# Side-chain choices in a minibinder against a hemerythrin-like protein

The target is a hemerythrin-like domain-containing protein from Eubacteriales.

Target sequence: MGNISNLKRQHIEIRELVNFISNLINKNNIENDASEIAKNINILSGKVKIHLDSEDKFLYPGLLKEGNEKIKNIASTYINEMGNIALVFNDYKNRFNTKTKILSDIDGFKKETYEVFKVLLNRLEKEDKELYPLILV

Starting binder sequence: QNKARKKALYAYYKYRAGKLIINGASEEEIQALYKEMEKADPKIGKKVEKKAEAYRKKRRAAQ

Here is the predicted structure of the unmutated complex.
């Protein structure tokens, strides 16, 4: 399986888990589901970390070595945006990765989850449609 | 000109260093990255290391 195929497979896994967590929240039974939600947030955090590490290993070295000036500028922009997403997601995970933390601020948890998941999914779509195709040229 | 290359290399290593720090990487892992950065571009490597060490200090003070 090629390196880009693995990166895209990781996107599918992340999207599936994001959808699973979102569905649990949408059931509006958070007091009973908080432990399961927290467990899956921790699993999601691990998958996001693995994915970002995979990009460091299999994506960016090629773009930086072989890419022309335009590709290098595009890569720089995506890398700067990715750093912000990594920080935002890490802070989110630390705020809400246990039952107790979720239950301490259910309304904030719902709001932050919506915002963070939207940012994450938008980035995965940009990678699939804009960034990953640059490797094939 | 190497302007786009230096910009991309700075962004790439700053990003990698930030992730190691956020994820609680060991001192050995962080120093290995600094050594890799220095081999790739000594001037960019020093810029990134300075920023990364300042960030590490800021995070320790916040704990």

All structures and binding outcomes here are computed predictions, not measurements.

## Mutant 1

Q: What does tyrosine in place of Arg16, in the binder's first helix, do?

A: Predicted affinity falls, and the starting design remains the parent sequence. Neither version can be placed reliably on the target, so contacts offer no explanation.

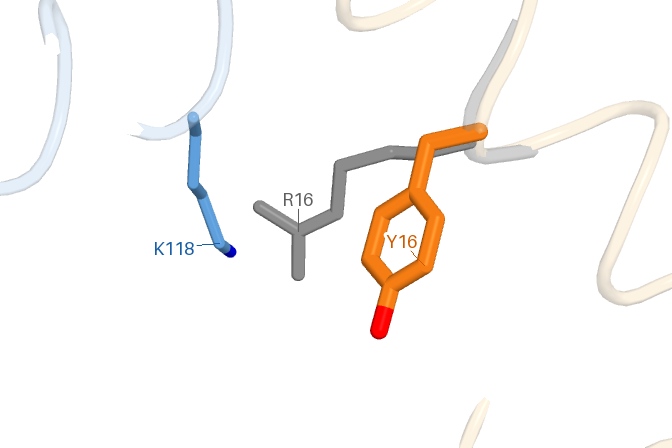
Tyrosine (orange) in place of Arg16 (gray), with target Lys118 (blue) and the old binder overlaid on the new pose. Each close-up shows one of several predicted models, with close polar atoms joined by dashes; some don't hold up in repeat predictions, and the text doesn't count them.

## Mutant 2

Q: What about aspartate in place of Ala8 and methionine in place of Tyr15, on the same helix?

A: Predicted affinity falls, and both mutations are dropped. The binding arrangement is still uncertain, which leaves the cause open.

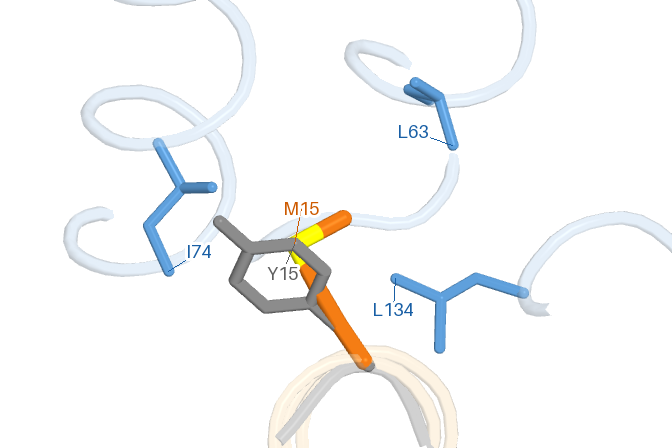
Methionine in place of Tyr15, with target Leu63, Ile74 and Leu134 and the old binder overlaid on the new pose.

## Mutant 3

Q: Suppose the binder takes serine in place of Gln1, at its tip, and phenylalanine in place of Tyr55, in its third helix?

A: Predicted affinity rises, making this the parent sequence. The binder now adopts a well-defined position, yet Ser1 only grazes target Glu69 and Phe55 makes no lasting contact. These contacts do not explain the gain, and neither mutation can claim it alone.

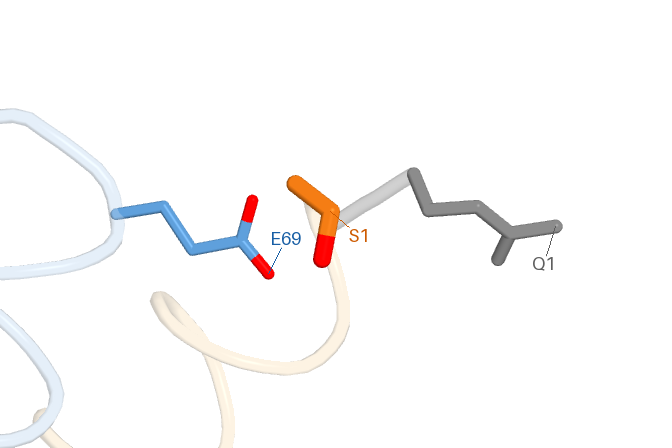
Serine in place of Gln1, with target Glu69.

## Mutant 4

Q: How does histidine in place of Arg16 fare?

A: Predicted affinity falls sharply. In the parent sequence, which stays, Arg16 lies against target Asp56; the mutant has no dependable placement. Shorter and mostly uncharged, histidine probably suits that acidic neighbor less well.

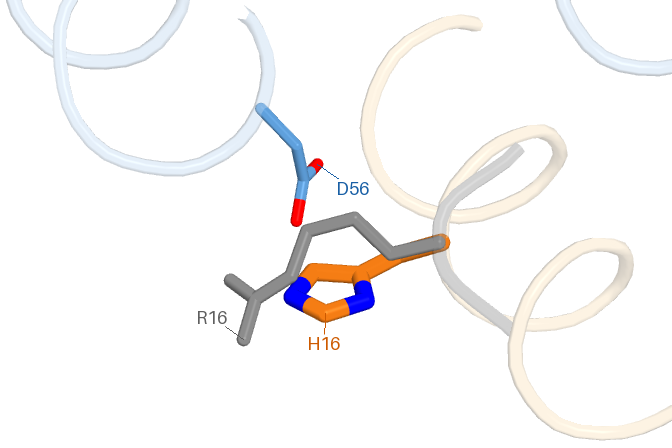
Histidine in place of Arg16, with target Asp56.

## Mutant 5

Q: What follows from glutamate in place of Arg5 and valine in place of Lys19, both in the first helix?

A: Predicted affinity falls steeply, and the pair is discarded. Arg5 rests on target Lys72, while Lys19 hydrogen-bonds to the backbone of target Leu52 and forms salt bridges with Asp53 and Asp56. Valine's side chain can do neither, which may explain why docking becomes uncertain, though the charge reversal at position 5 could contribute.

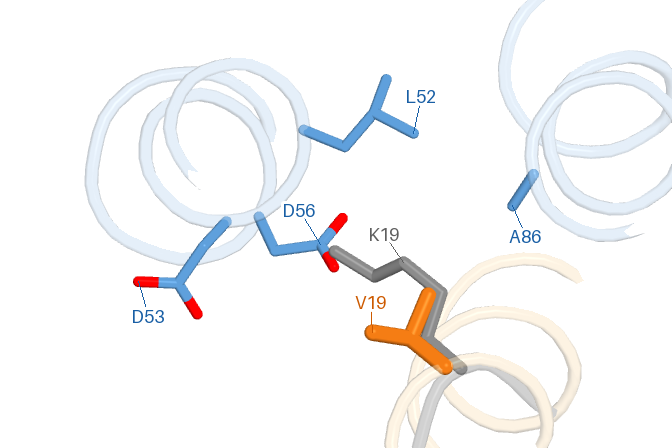
Valine in place of Lys19, with target Leu52, Asp53 and Asp56.

## Mutant 6

Q: And proline in place of Arg5, with alanine in place of Tyr15?

A: Predicted affinity falls far below that of the parent sequence, and no clear binding mode remains. Alanine lacks the ring that Tyr15 lays against target Ile79, Met82 and Gly83, while proline may distort the binder's helix beside target Lys72. Either could be responsible.

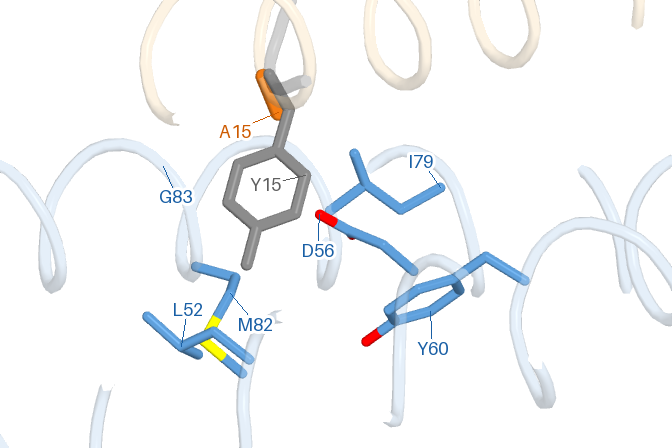
Alanine in place of Tyr15, with target Ile79, Met82 and Gly83.

## Mutant 7

Q: What happens with alanine in place of Tyr12 and isoleucine in place of Lys19?

A: Predicted affinity falls heavily, so neither is kept. Tyr12 hydrogen-bonds to the backbone of target Asp56 and nestles against Tyr60 and Leu64. Removing both its ring and the charge of binder Lys19 plausibly costs two anchors, leaving the binder's position unresolved.

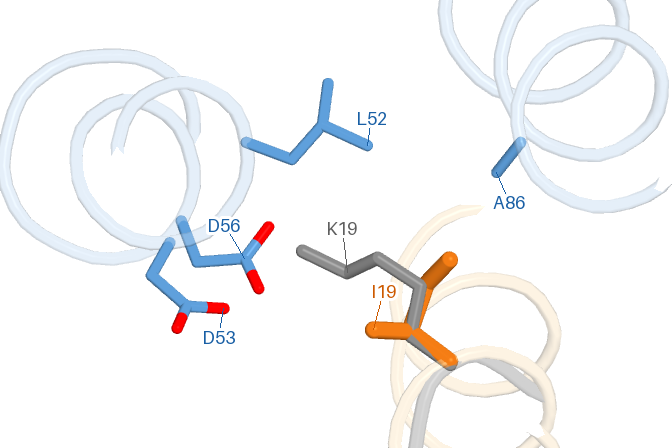
Isoleucine in place of Lys19, overlaid on the earlier pose, with target Leu52, Asp53 and Asp56.

## Mutant 8

Q: How does the binder respond to phenylalanine in place of Ala11?

A: Its predicted affinity falls sharply, and alanine stays. The small methyl group sits against target Ser76 and Ile79, where a ring probably has too little room. The mutant finds no convincing fit.

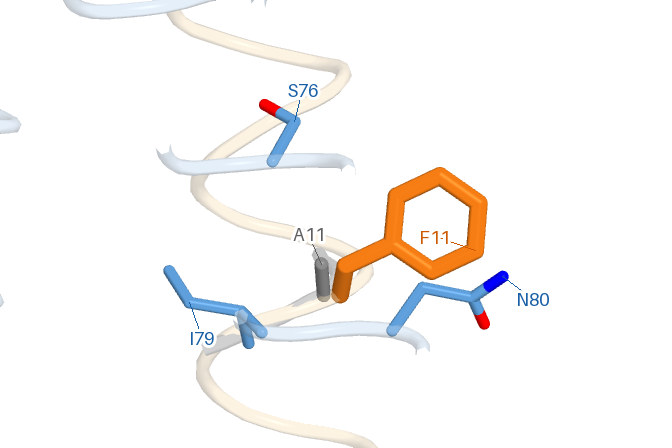
Phenylalanine in place of Ala11, with target Ser76, Ile79 and Asn80.

## Mutant 9

Q: What of tyrosine in place of Ala4 together with leucine in place of Ala11?

A: Predicted affinity falls a long way, and both alanines remain. Ala4 meets target Glu69, and Ala11 meets target Ser76 and Ile79. Added bulk at either spot may hold the helix away, consistent with the mutant's doubtful placement.

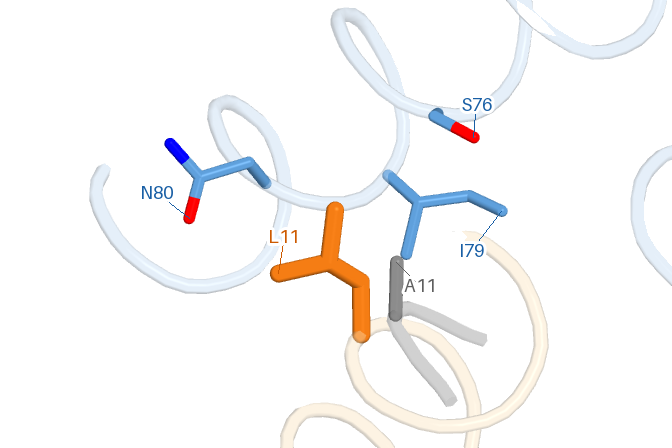
Leucine in place of Ala11, with target Ser76, Ile79 and Asn80.

## Mutant 10

Q: What does asparagine in place of Tyr15 do?

A: Predicted affinity rises, and the mutation joins the parent sequence. Asn15 keeps contact with target Ile79, gives up Met82 and Gly83, and gains a hydrogen bond to Asp56. Elsewhere, binder Tyr12 reaches target Pro61, while binder Lys19 loses its salt bridge to target Asp53. A compact amide may suit this partly acidic, partly nonpolar spot better than a ring.

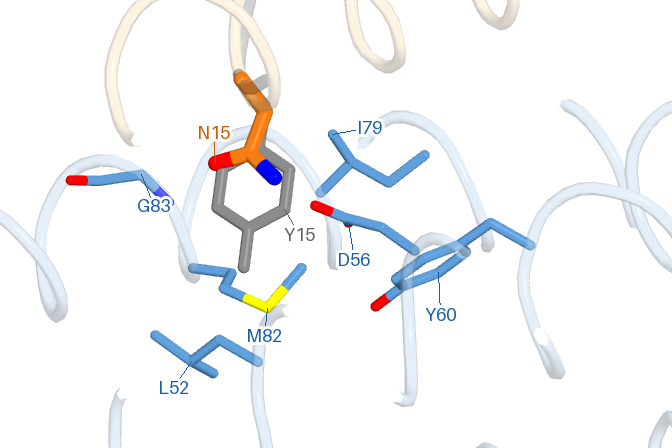
Asparagine in place of Tyr15, with target Asp56, Ile79, Met82 and Gly83.

## Mutant 11

Q: Does serine in place of Ala11 make a difference?

A: Predicted affinity falls steeply, so Ala11 is retained. Its snug contact with target Ser76 and Ile79 gives way to an uncertain arrangement. Serine adds only a hydroxyl, suggesting that polarity or weaker helix formation matters here as well as size.

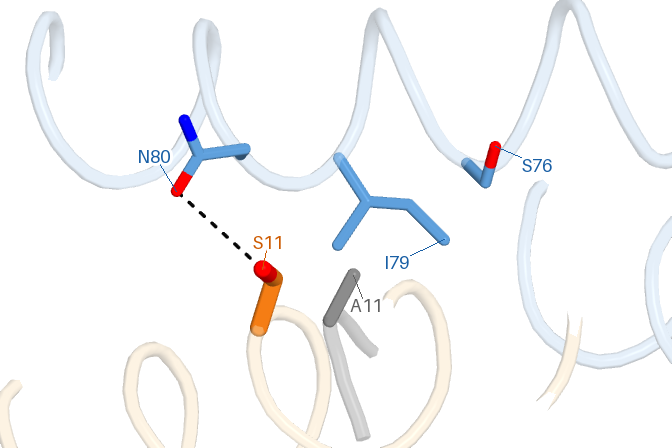
Serine in place of Ala11, with target Ser76, Ile79 and Asn80.

## Mutant 12

Q: How about tryptophan in place of Tyr12?

A: Predicted affinity falls greatly, and tyrosine stays. It fits among target Asp56, Tyr60, Pro61 and Leu64, bonding to the Asp56 backbone. Tryptophan, which yields no reliable complex, is larger and lacks the hydroxyl, so aromatic character alone seems insufficient.

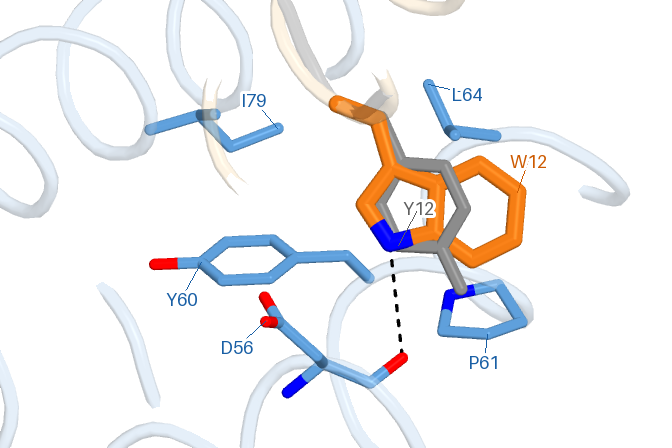
Tryptophan in place of Tyr12, with target Asp56, Tyr60, Pro61 and Leu64.

## Mutant 13

Q: What comes of threonine in place of Ala8 and tryptophan in place of Asn15?

A: Predicted affinity falls sharply, and the parent sequence stands. Ala8 contacts target Lys72 and Ser76, and Asn15 bonds to target Asp56; the mutant's contacts cannot be trusted. Branched threonine may strain the helix, or tryptophan may crowd the site.

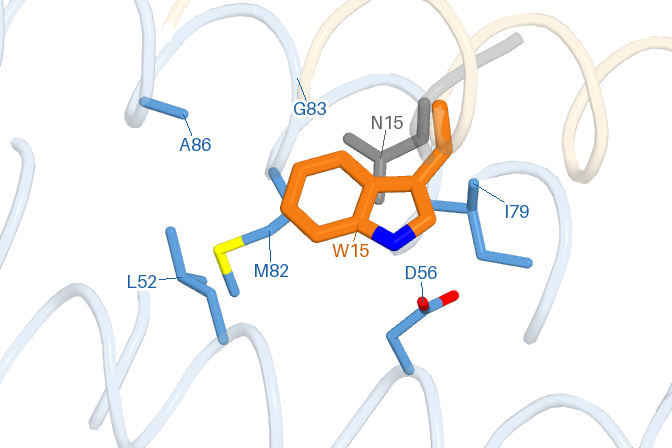
Tryptophan in place of Asn15, with target Leu52, Asp56 and Ile79.

## Mutant 14

Q: Suppose the binder has histidine in place of Ser1 and leucine in place of Lys19?

A: Predicted affinity falls heavily, docking becomes unclear, and both are dropped. Ser1 merely brushes target Glu69, whereas Lys19 engages target Leu52, Ala86 and Asp56. Losing the lysine is the likelier cause, although it is not tested alone.

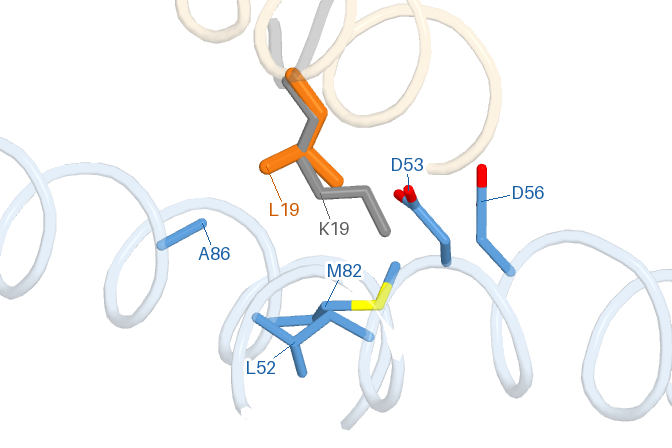
Leucine in place of Lys19, with target Leu52, Asp56 and Ala86.

## Mutant 15

Q: What do lysine in place of Leu9 and glutamate in place of Ala11 bring?

A: A large fall in predicted affinity rules out the pair, which has no settled position. Leu9 only skims target Leu64, but Ala11 sits against target Ser76 and Ile79, where a longer, charged side chain is probably hard to accommodate.

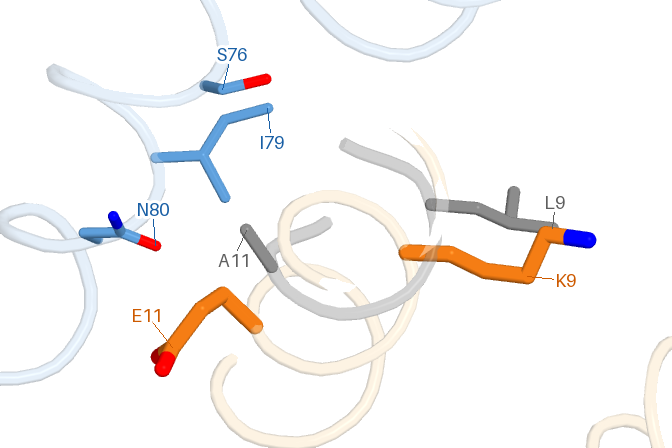
Glutamate in place of Ala11 and lysine in place of Leu9, with target Ser76, Ile79 and Asn80.

## Mutant 16

Q: How does tyrosine in place of Arg5 fare?

A: Predicted affinity rises, giving a new parent sequence. Tyr5 keeps arginine's contact with target Lys72 and adds Leu64. Binder Ala4 also gains target Lys72, and binder Ala8 gains target Leu64. The ring plausibly covers more nonpolar surface while removing a positive charge beside a lysine.

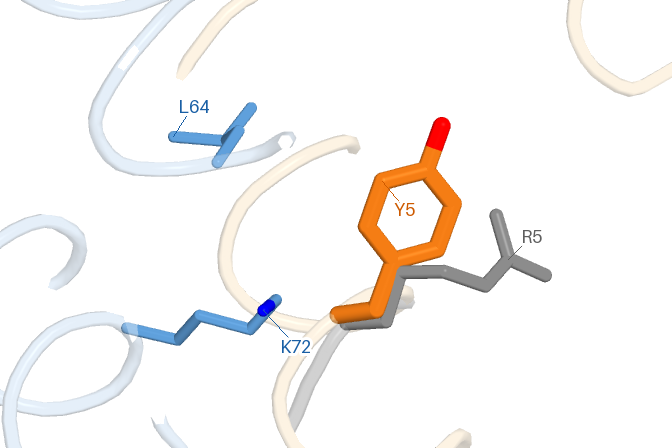
Tyrosine in place of Arg5, with target Leu64 and Lys72.

## Mutant 17

Q: What about methionine in place of Ala8 and, in the third helix, tryptophan in place of Arg59?

A: Predicted affinity rises, and both are carried forward. Met8 retains the contacts with target Leu64 and Lys72 and its own backbone's hydrogen bond to Ser76, while reaching Tyr60, Leu63 and Ala75. Binder position 59 trades a salt bridge with target Asp91 for packing against Leu87. Either mutation could help by burying nonpolar surface.

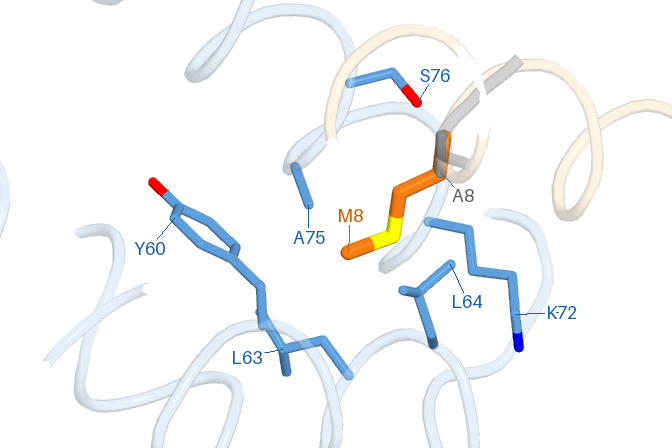
Methionine in place of Ala8, with target Tyr60, Leu63, Leu64, Lys72, Ala75 and Ser76.

## Mutant 18

Q: What happens with glutamine in place of Tyr12?

A: Predicted affinity falls steeply, and Tyr12 is kept. Glutamine can form hydrogen bonds but probably cannot replace the ring against target Tyr60, Pro61 and Leu64, and the binder loses its defined placement.

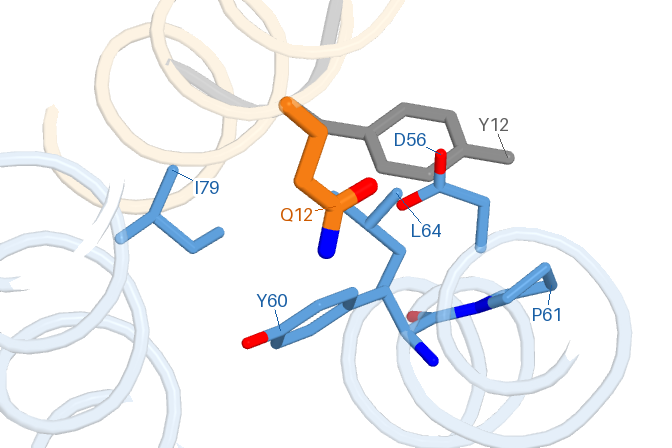
Glutamine in place of Tyr12, overlaid on the earlier pose, with target Asp56, Tyr60, Pro61 and Leu64.

## Mutant 19

Q: And phenylalanine in place of Tyr10, with arginine in place of Lys19?

A: Predicted affinity holds about level, so the parent sequence stays. Neither ring at position 10 consistently meets the target. Arg19 keeps the packing against target Leu52 and Ala86 and the Asp56 salt bridge, adding a bridge to Asp53 but losing the Leu52 backbone bond. These changes may offset each other.

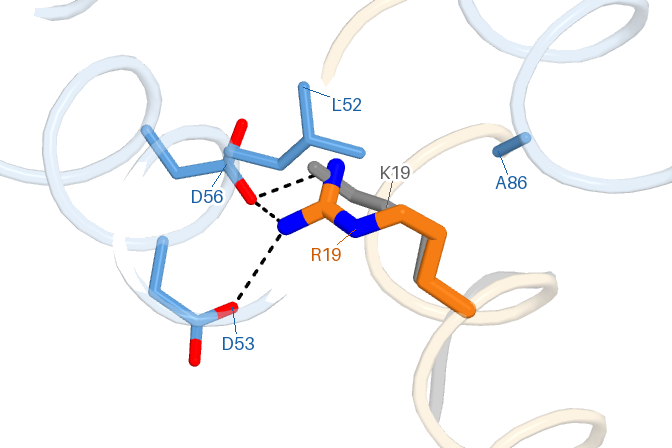
Arginine in place of Lys19, with target Leu52, Asp53, Asp56 and Ala86.

## What this target wants

The best design is mutant 17, with predicted affinity far above that of the start. It carries Ser1, Tyr5, Met8, Asn15, Phe55 and Trp59.

Final binder sequence: SNKAYKKMLYAYYKNRAGKLIINGASEEEIQALYKEMEKADPKIGKKVEKKAEAFRKKWRAAQ

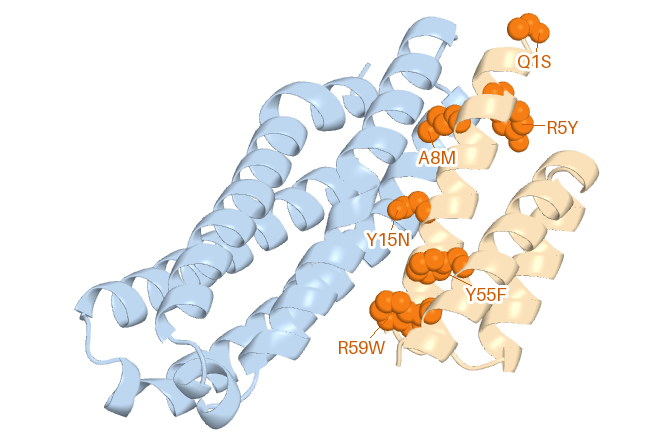
The final complex, with the target pale blue, the binder pale orange and side chains that differ from the start as orange spheres.

The predictions favor an interface carried by the binder's first helix, with Tyr5, Met8 and Tyr12 covering the nonpolar patch around target Leu64. Binder position 12 favors tyrosine, which also bonds to the target's backbone, and position 11 favors alanine against target Ile79. Compact Asn15 lies against that same isoleucine, although its hydrogen bond to target Asp56 is absent from the final model.

Binder Arg16 and a lysine or arginine at 19 supply positive charge near target Asp56. From the third helix, Trp59 meets target Leu87, though its benefit cannot be separated from that of binder Met8.

The predictions argue against bulk or polarity at binder position 11, tryptophan or glutamine at 12, and histidine at 16. On the evidence of paired mutations only, they also disfavor nonpolar side chains at 19.